# Designing a nanobody against ribosomal protein eS6

A loop proline, set between a glycine and an arginine, is the landmark of this site on small ribosomal subunit protein eS6 from Thermococcus kodakarensis. The binder is a 115-residue nanobody (VHH). All structures and binding outcomes here are computational estimates, and none has been measured.

Target sequence: MATFKLVISNPKNGVAKQVEISGPEADKLIGRRIGEEIPASELGLNLSEIFGEEIPADAKLKITGGTDKDGFPMRPDVHGPRRVKILLSRGPGFRPRERGERRKKTVHGNTISPNIVQVNMKIVF

Starting nanobody: QLQLVESGGGLVQAGGSMRLSCAASRNIIDDIVGWHRQAPGKQRELVAKIVQDYKLYADSVKGRFTISRDNTKNTVYLQMNSLKVEDTAVYYCAADDYPSGKTYWGQGTQVTVSS

Here is the predicted structure of the unmutated complex.
């Protein structure tokens, strides 16, 4: 059974909360992609309780990213549930020293796999 | 392009077993593959899927259905045991094509469970 740390942001006020889910509710995220929306109730989440404010019970969560167990980030533009090495000209943590320099960097595809440990999400009202 | 062809459906008595097959037109080891079903008047629902080697099942079929893959034959199977009348549906094979991210569907195969 899967376990994920969810980092959920409320776009109306910029507040973010972290919750951990595991078991059958967490398994529902495996195979979902960045950009997909899933009802918070399908994950067993009460967003009003988590945030301490009124949030509609039918609110959805949009997957915006994630990180795997070795720290590799999910990329929205790389399909699939596995790690790949891609050529990057720039990006987080890469500052080219010469014009045109590129490096192969390991990333995780846009699809949640069992190797993901953190899933970033935002509330969709 | 990815083509999926289901087979193995038919009529079966409740309590019986049936195995569905889904032949793919190419190697599918890197794809997300699975089975969905649609009963008359109902929405299509996920039955089972494989993400890499991780197998997932709908709650309604856990312990009765087993999904598997034979990569040498580019084939995905659904073994259905202890069948119930409510399992009656058209069963569709689906695959998310790794390079494109596009979902491809088979034509579907009818499974009818009689009491």
């Amino acid at each position: 059974m899967a376990t994920f740390k969810l980092v959920i942001s409320n776009p109306k006020n910029g507040v973010a909360k972290q919750v951990e889910i595991s078991g059958p509710e967490a398994d529902k995220l495996i195979g979902r992609r960045i950009g997909e929306e899933i009802p918070a109730s399908e994950l067993g989440l009460n967003l009003s309780e988590i945030f301490g404010e009124e949030i509609p019970a039918d609110a959805k969560l949009k997957i915006t990213g994630g990180t795997d167990k070795d720290g590799f980030p999910m990329r929205p533009d790389v399909h699939g549930p596995r790690r790949v090495k891609i050529l990057l000209s720039r990006g987080p943590g890469f500052r080219p020293r010469e014009r045109g320099e590129r490096r192969k960097k390991t990333v995780h595809g846009n699809t949640i796999s069992p190797n993901i440990v953190q899933v970033n999400m935002k509330i969709v009202f | 392009q990815l083509q999926l062809v289901e087979s193995g459906g038919g009529l079966v008595q409740a309590g019986g077993s049936m195995r569905l097959s889904c032949a793919a037109s190419r190697n599918i080891i890197d794809d997300i593959v699975g089975w969905h079903r649609q009963a008359p008047g109902k929405q299509r629902e996920l039955v089972a899927k494989i993400v890499q080697d991780y197998k997932l099942y709908a709650d309604s079929v856990k312990g009765r259905f087993t999904i598997s893959r034979d990569n040498t034959k580019n084939t995905v199977y659904l073994q259905m045991n202890s069948l119930k009348v409510e399992d009656t549906a058209v069963y569709y094979c689906a695959a998310d094509d790794y390079p494109s991210g596009k979902t491809y569907w088979g034509q579907g195969t009818q499974v009818t469970v009689s009491s």

Numbering is sequential along each chain and follows no antibody scheme. Each trial changes the best nanobody so far, called the parent sequence, and is compared with it.

## The loop around target Pro81

In trial 1, D30N with D96Y slightly weakens predicted binding. The pair removes one negative charge from CDR1 and another from CDR3. Neither this variant nor the starting design can be placed reliably on the target, so contacts offer no explanation. Both changes are dropped.

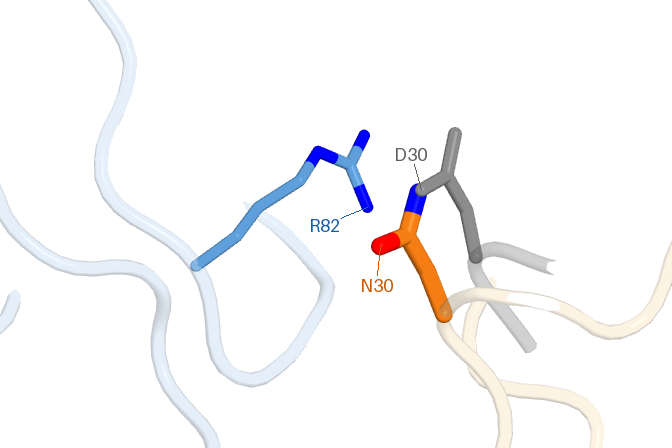
D30N beside target Arg82, with the old side chain in gray, the new one in orange and the target in blue. In every panel, a dashed line is a polar contact in that particular model; the text goes by what most predictions agree on, which may be fewer bonds.

Trial 2 makes the change Q52M, and the computed verdict is that it stabilizes binding. The nanobody now takes up a credible pose, with Met52 of CDR2 lying against target Pro81 and Arg82. A flexible, nonpolar side chain plausibly suits the proline ring and the arginine's hydrocarbon stem better than glutamine's amide does. Q52M is carried forward.

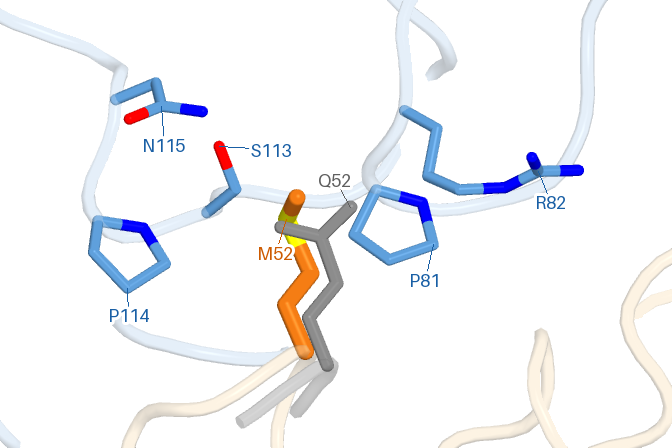
Q52M with target Pro81, Arg82 and Ser113 to Asn115.

With M52L and P99R, the binder in trial 3 is predicted to be on par with the parent sequence. Leucine covers target Pro81 and Arg82 as methionine does, and binder position 99 only grazes target His79, whether as proline or arginine. Binder Tyr98 loses its packing against target His79 and Gly80 at no evident net cost. Neither change is kept.

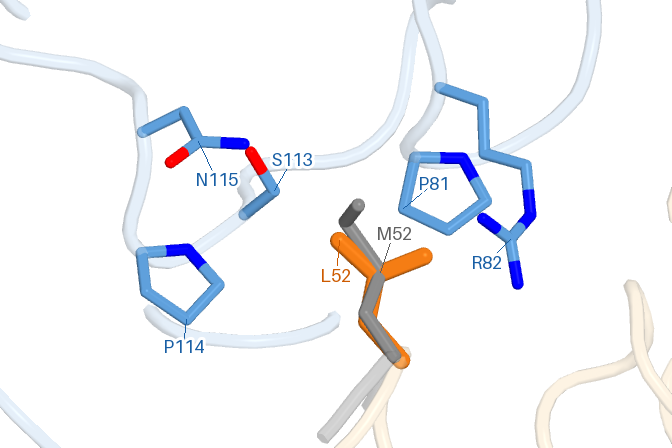
M52L with target Pro81, Arg82 and Ser113 to Asn115.

## The surface around target Arg33 and His79

In trial 4, the D96Y variant's modelled affinity seems slightly lower than that of the parent sequence. Binder Asp96 forms a salt bridge with target Arg33, whereas tyrosine rests against that arginine and hydrogen bonds to target His79. Some packing appears elsewhere, but hydrogen bonds from binder Tyr54 to the target Met1 backbone and from the binder Gly101 backbone to Arg33 disappear. The polar losses may outweigh the gains, and the variant is set aside.

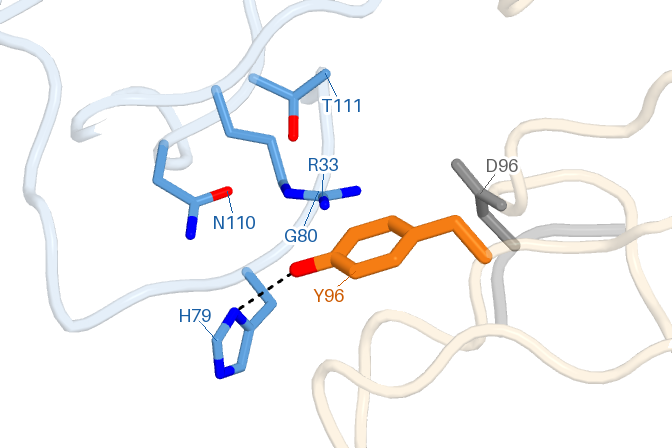
D96Y with target Arg33, His79, Gly80, Asn110 and Thr111.

I32V, in trial 5, is expected to leave binding as is. Binder Ile32 just brushes target Gly31, Pro81 and Thr111, while the shorter valine settles against Gly31. Binder Tyr98 gains a hydrogen bond to the target His79 backbone, but the Asp96 salt bridge goes, as does the packing of binder Tyr54 on target Asp27. These shifts may cancel, and Ile32 stays.

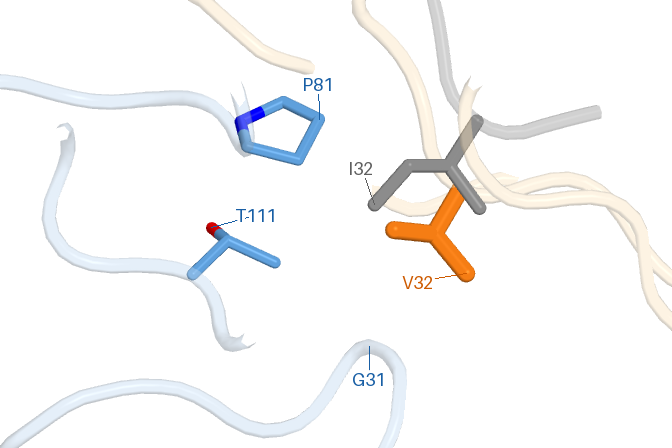
I32V with target Gly31, Pro81 and Thr111.

In trial 6, Y98F leaves predicted binding essentially unchanged. Either ring lies against target His79 and Gly80, which suggests that the tyrosine hydroxyl adds little here. Binder Met52 also slips off target Arg82. The parent sequence keeps Tyr98.

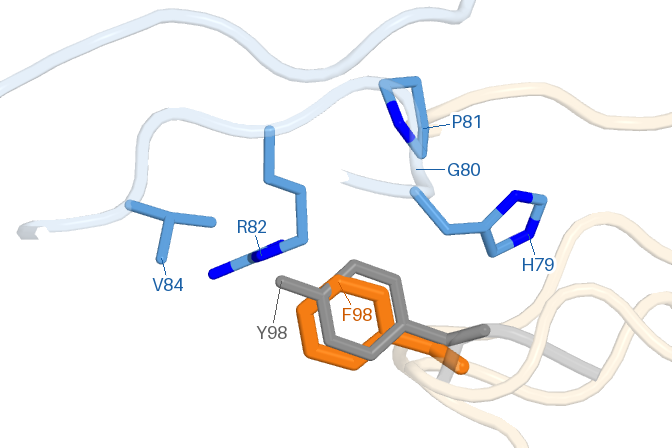
Y98F with target His79 to Arg82 and Val84.

## Target Arg82 and the patch at target Ile30

Trial 7 combines M52D and P99T, and the computed verdict is strongly destabilizing. The nanobody no longer has a dependable pose. Burying a short, charged aspartate where Met52 covers target Pro81 could be costly, even with target Arg82 nearby. Binder Pro99 has only a glancing contact with target His79, but replacing it could loosen CDR3. The two effects cannot be separated, and both changes are discarded.

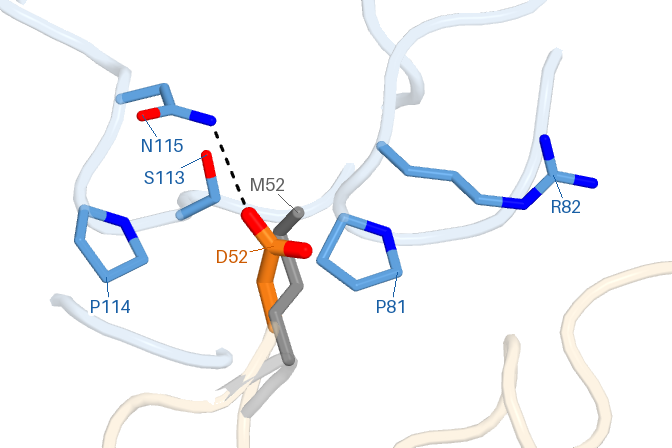
M52D with target Pro81, Arg82 and Ser113 to Asn115.

With D30N alone, the binder in trial 8 is predicted to hold about as tightly as the parent sequence. The salt bridge from binder Asp30 to target Arg82 becomes a hydrogen bond from a neutral amide. Elsewhere, binder Lys49 loses its hydrogen bond to the target Ile30 backbone, Met52 its contact with Arg82, and Asp96 its salt bridge. The contacts do not explain why this costs so little. The change is not adopted here.

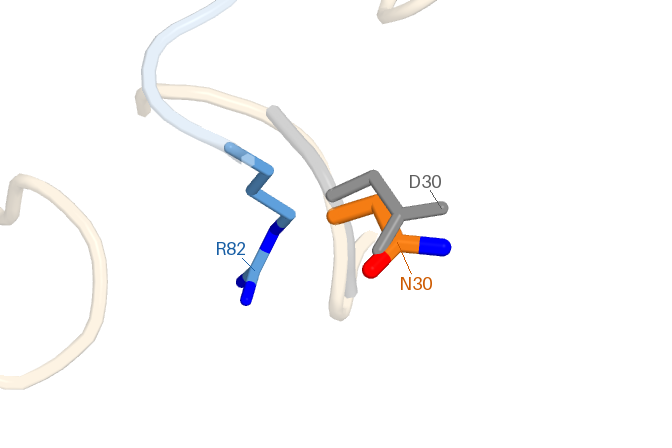
D30N beside target Arg82.

In trial 9, the L56K variant's modelled affinity appears far lower than that of the parent sequence. Binder Leu56 sits against target Asp27 and Ile30, and with lysine no reliable pose is found. Although lysine could in principle pair with Asp27, the result suggests that the surface by Ile30 needs a nonpolar partner. The change is rejected.

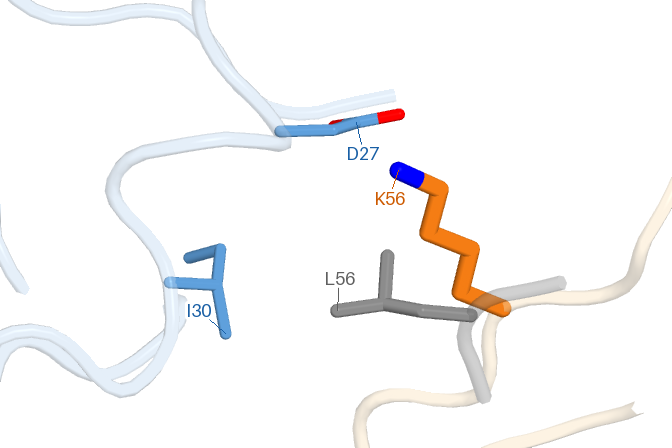
L56K with target Asp27 and Ile30.

## Binder loops flanking target His79 to Arg82

S100T, in trial 10, is expected to make no real difference to binding. Both residues hydrogen bond to target His79 through the binder backbone, so the added methyl group probably has little to do. Binder Tyr98 trades contact with His79 for contact with target Pro81. Ser100 stays.

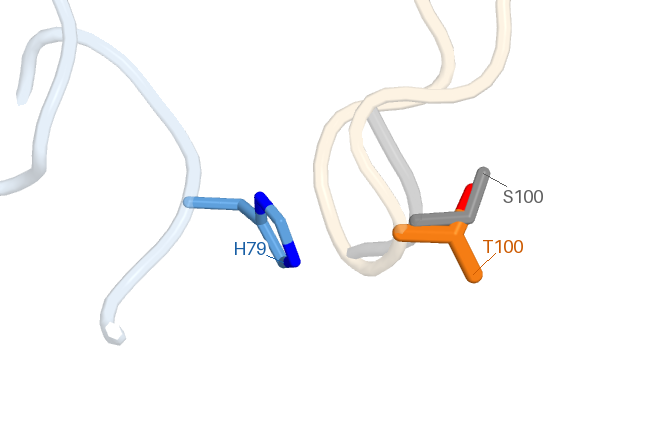
S100T beside target His79.

In trial 11, G101Y leaves predicted binding about where it is. The glycine backbone hydrogen bonds to target Arg33. Tyrosine instead leans on target His79 and hydrogen bonds to the backbones of target Asp77 and His79, while binder Ile32 and Asp97 also gain contacts. The extra contacts may merely offset the lost bond and glycine's conformational freedom, and the change is not kept.

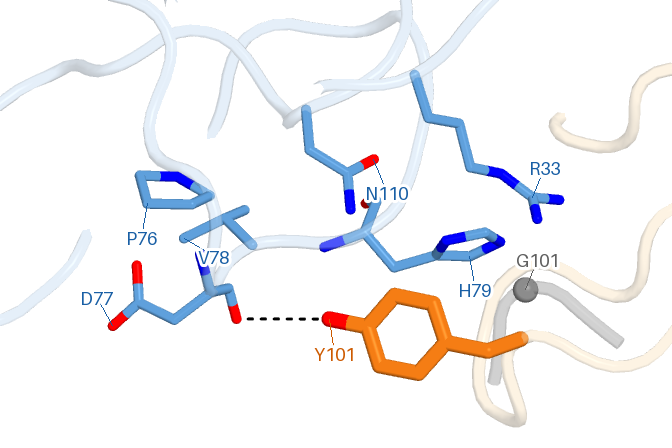
G101Y with target Arg33, Pro76 to His79 and Asn110.

Trial 12 makes the change D30E, which is computed to be neutral for binding. Glutamate preserves the salt bridge with target Arg82, whose flexible side chain can presumably accommodate the longer acid. Binder Tyr98 loses its packing on target His79, and the parent sequence stands.

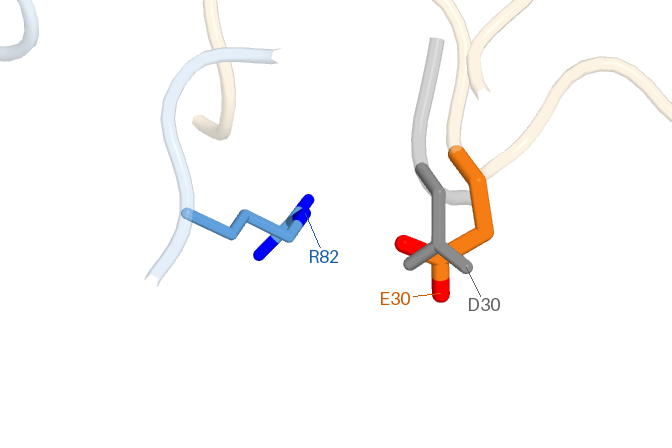
D30E beside target Arg82.

With G101K, the binder in trial 13 is predicted to be level with the parent sequence. The backbone hydrogen bond to target Arg33 goes, and lysine finds no lasting partner. CDR1 gains packing against target Gly31, Pro81 and Arg82, while binder Met52 leaves Arg82 and binder Tyr54 leaves target Met1. Gains in one loop may balance losses in the others. Gly101 stays.

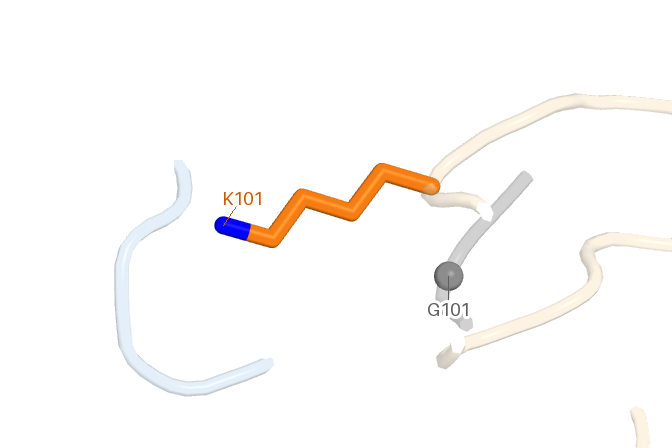
G101K, with the old binder laid onto the new pose and no target residue near enough to draw.

## The span from target Asp27 to Arg82

In trial 14, the M52L variant's modelled affinity seems the same as that of the parent sequence. Leucine again covers target Pro81 and Arg82, now without an accompanying change, so either nonpolar side chain appears to serve. Binder Tyr98 moves from target His79 toward Pro81, and binder Tyr54 loses its packing on target Asp27. Met52 is retained.

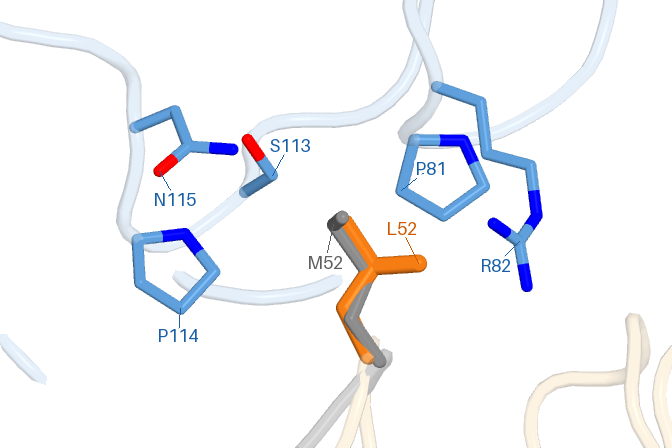
M52L with target Pro81, Arg82 and Ser113 to Asn115.

L56V with D96Y, in trial 15, is expected to improve binding. The smaller valine keeps leucine's contacts with target Asp27 and Ile30. Tyr96 replaces the salt bridge to target Arg33 with packing and a hydrogen bond, and binder Tyr98 gains contact with target Pro81. D96Y alone fares slightly worse on this same parent sequence, so valine seems to make the difference, perhaps by letting the tyrosine seat more comfortably. Whether L56V would help alone is untested. Both changes are carried forward.

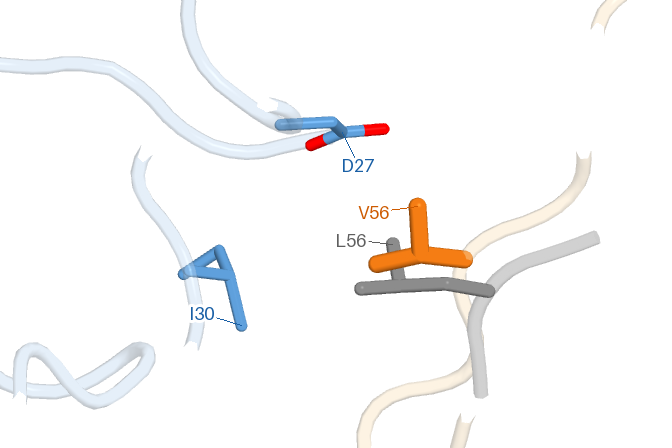
L56V with target Asp27 and Ile30.

In trial 16, D30N strengthens predicted binding. Binder Asp30 both lies against target Arg82 and forms a salt bridge with it, whereas asparagine makes a hydrogen bond. Binder Ile32 now presses against target Pro81. The same change is neutral in trial 8, so its benefit seems to depend on Val56, Tyr96 or both, possibly through a small shift of CDR1. D30N is kept.

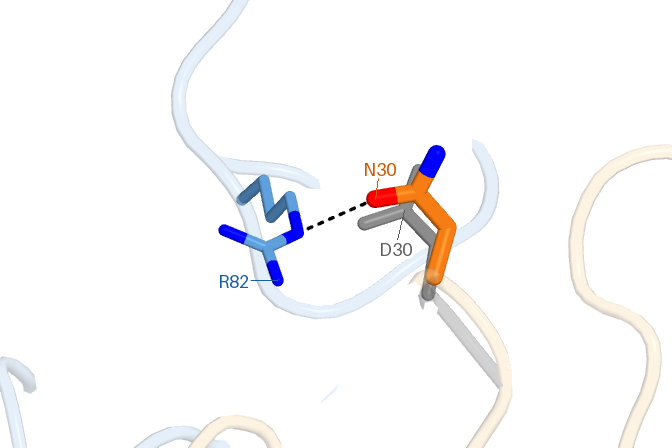
D30N beside target Arg82.

## The whole interface

The best design carries D30N, Q52M, L56V and D96Y. It is predicted to bind far better than the starting nanobody, with moderate confidence in the modelled interface.

Final nanobody: QLQLVESGGGLVQAGGSMRLSCAASRNIINDIVGWHRQAPGKQRELVAKIVMDYKVYADSVKGRFTISRDNTKNTVYLQMNSLKVEDTAVYYCAAYDYPSGKTYWGQGTQVTVSS

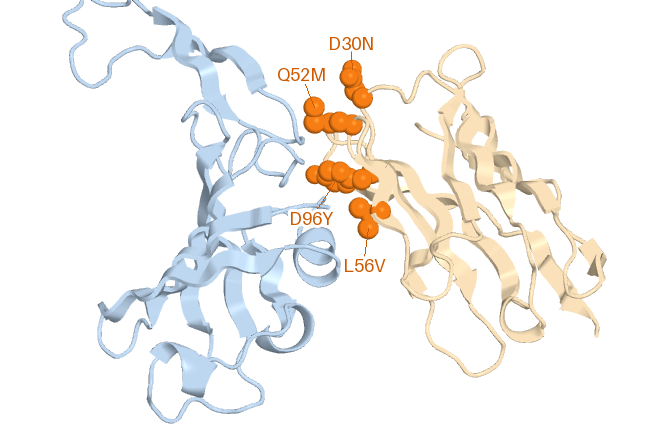
The final complex, with the target in pale blue, the binder in pale orange and the side chains that differ from the start as orange spheres.

The predictions favor nonpolar cover for target Pro81 and Ile30. Binder Ile32, Met52 and Tyr98 gather around the proline, Val56 meets the isoleucine, and Val51 touches both. Binder Tyr54 spreads across target Met1, Asp27, Ile30 and Pro114 and hydrogen bonds to Asp27 and the Ala2 backbone, while binder Lys49 bonds to the target Ile30 backbone. Positions 49, 51 and 54 are never varied, so their preferences are unknown.

On the binder, the favored side chains are methionine or leucine at 52, an aromatic ring at 98, and valine at 56 together with tyrosine at 96 against target Arg33. Once that pair is present, asparagine at 30 is preferred to aspartate as the partner for target Arg82. Positions 100 and 101 tolerate the changes tried but gain nothing from them. The predictions argue strongly against lysine at 56 and against aspartate at 52 combined with threonine at 99, even though the lysine and the aspartate each have an opposite charge nearby on the target.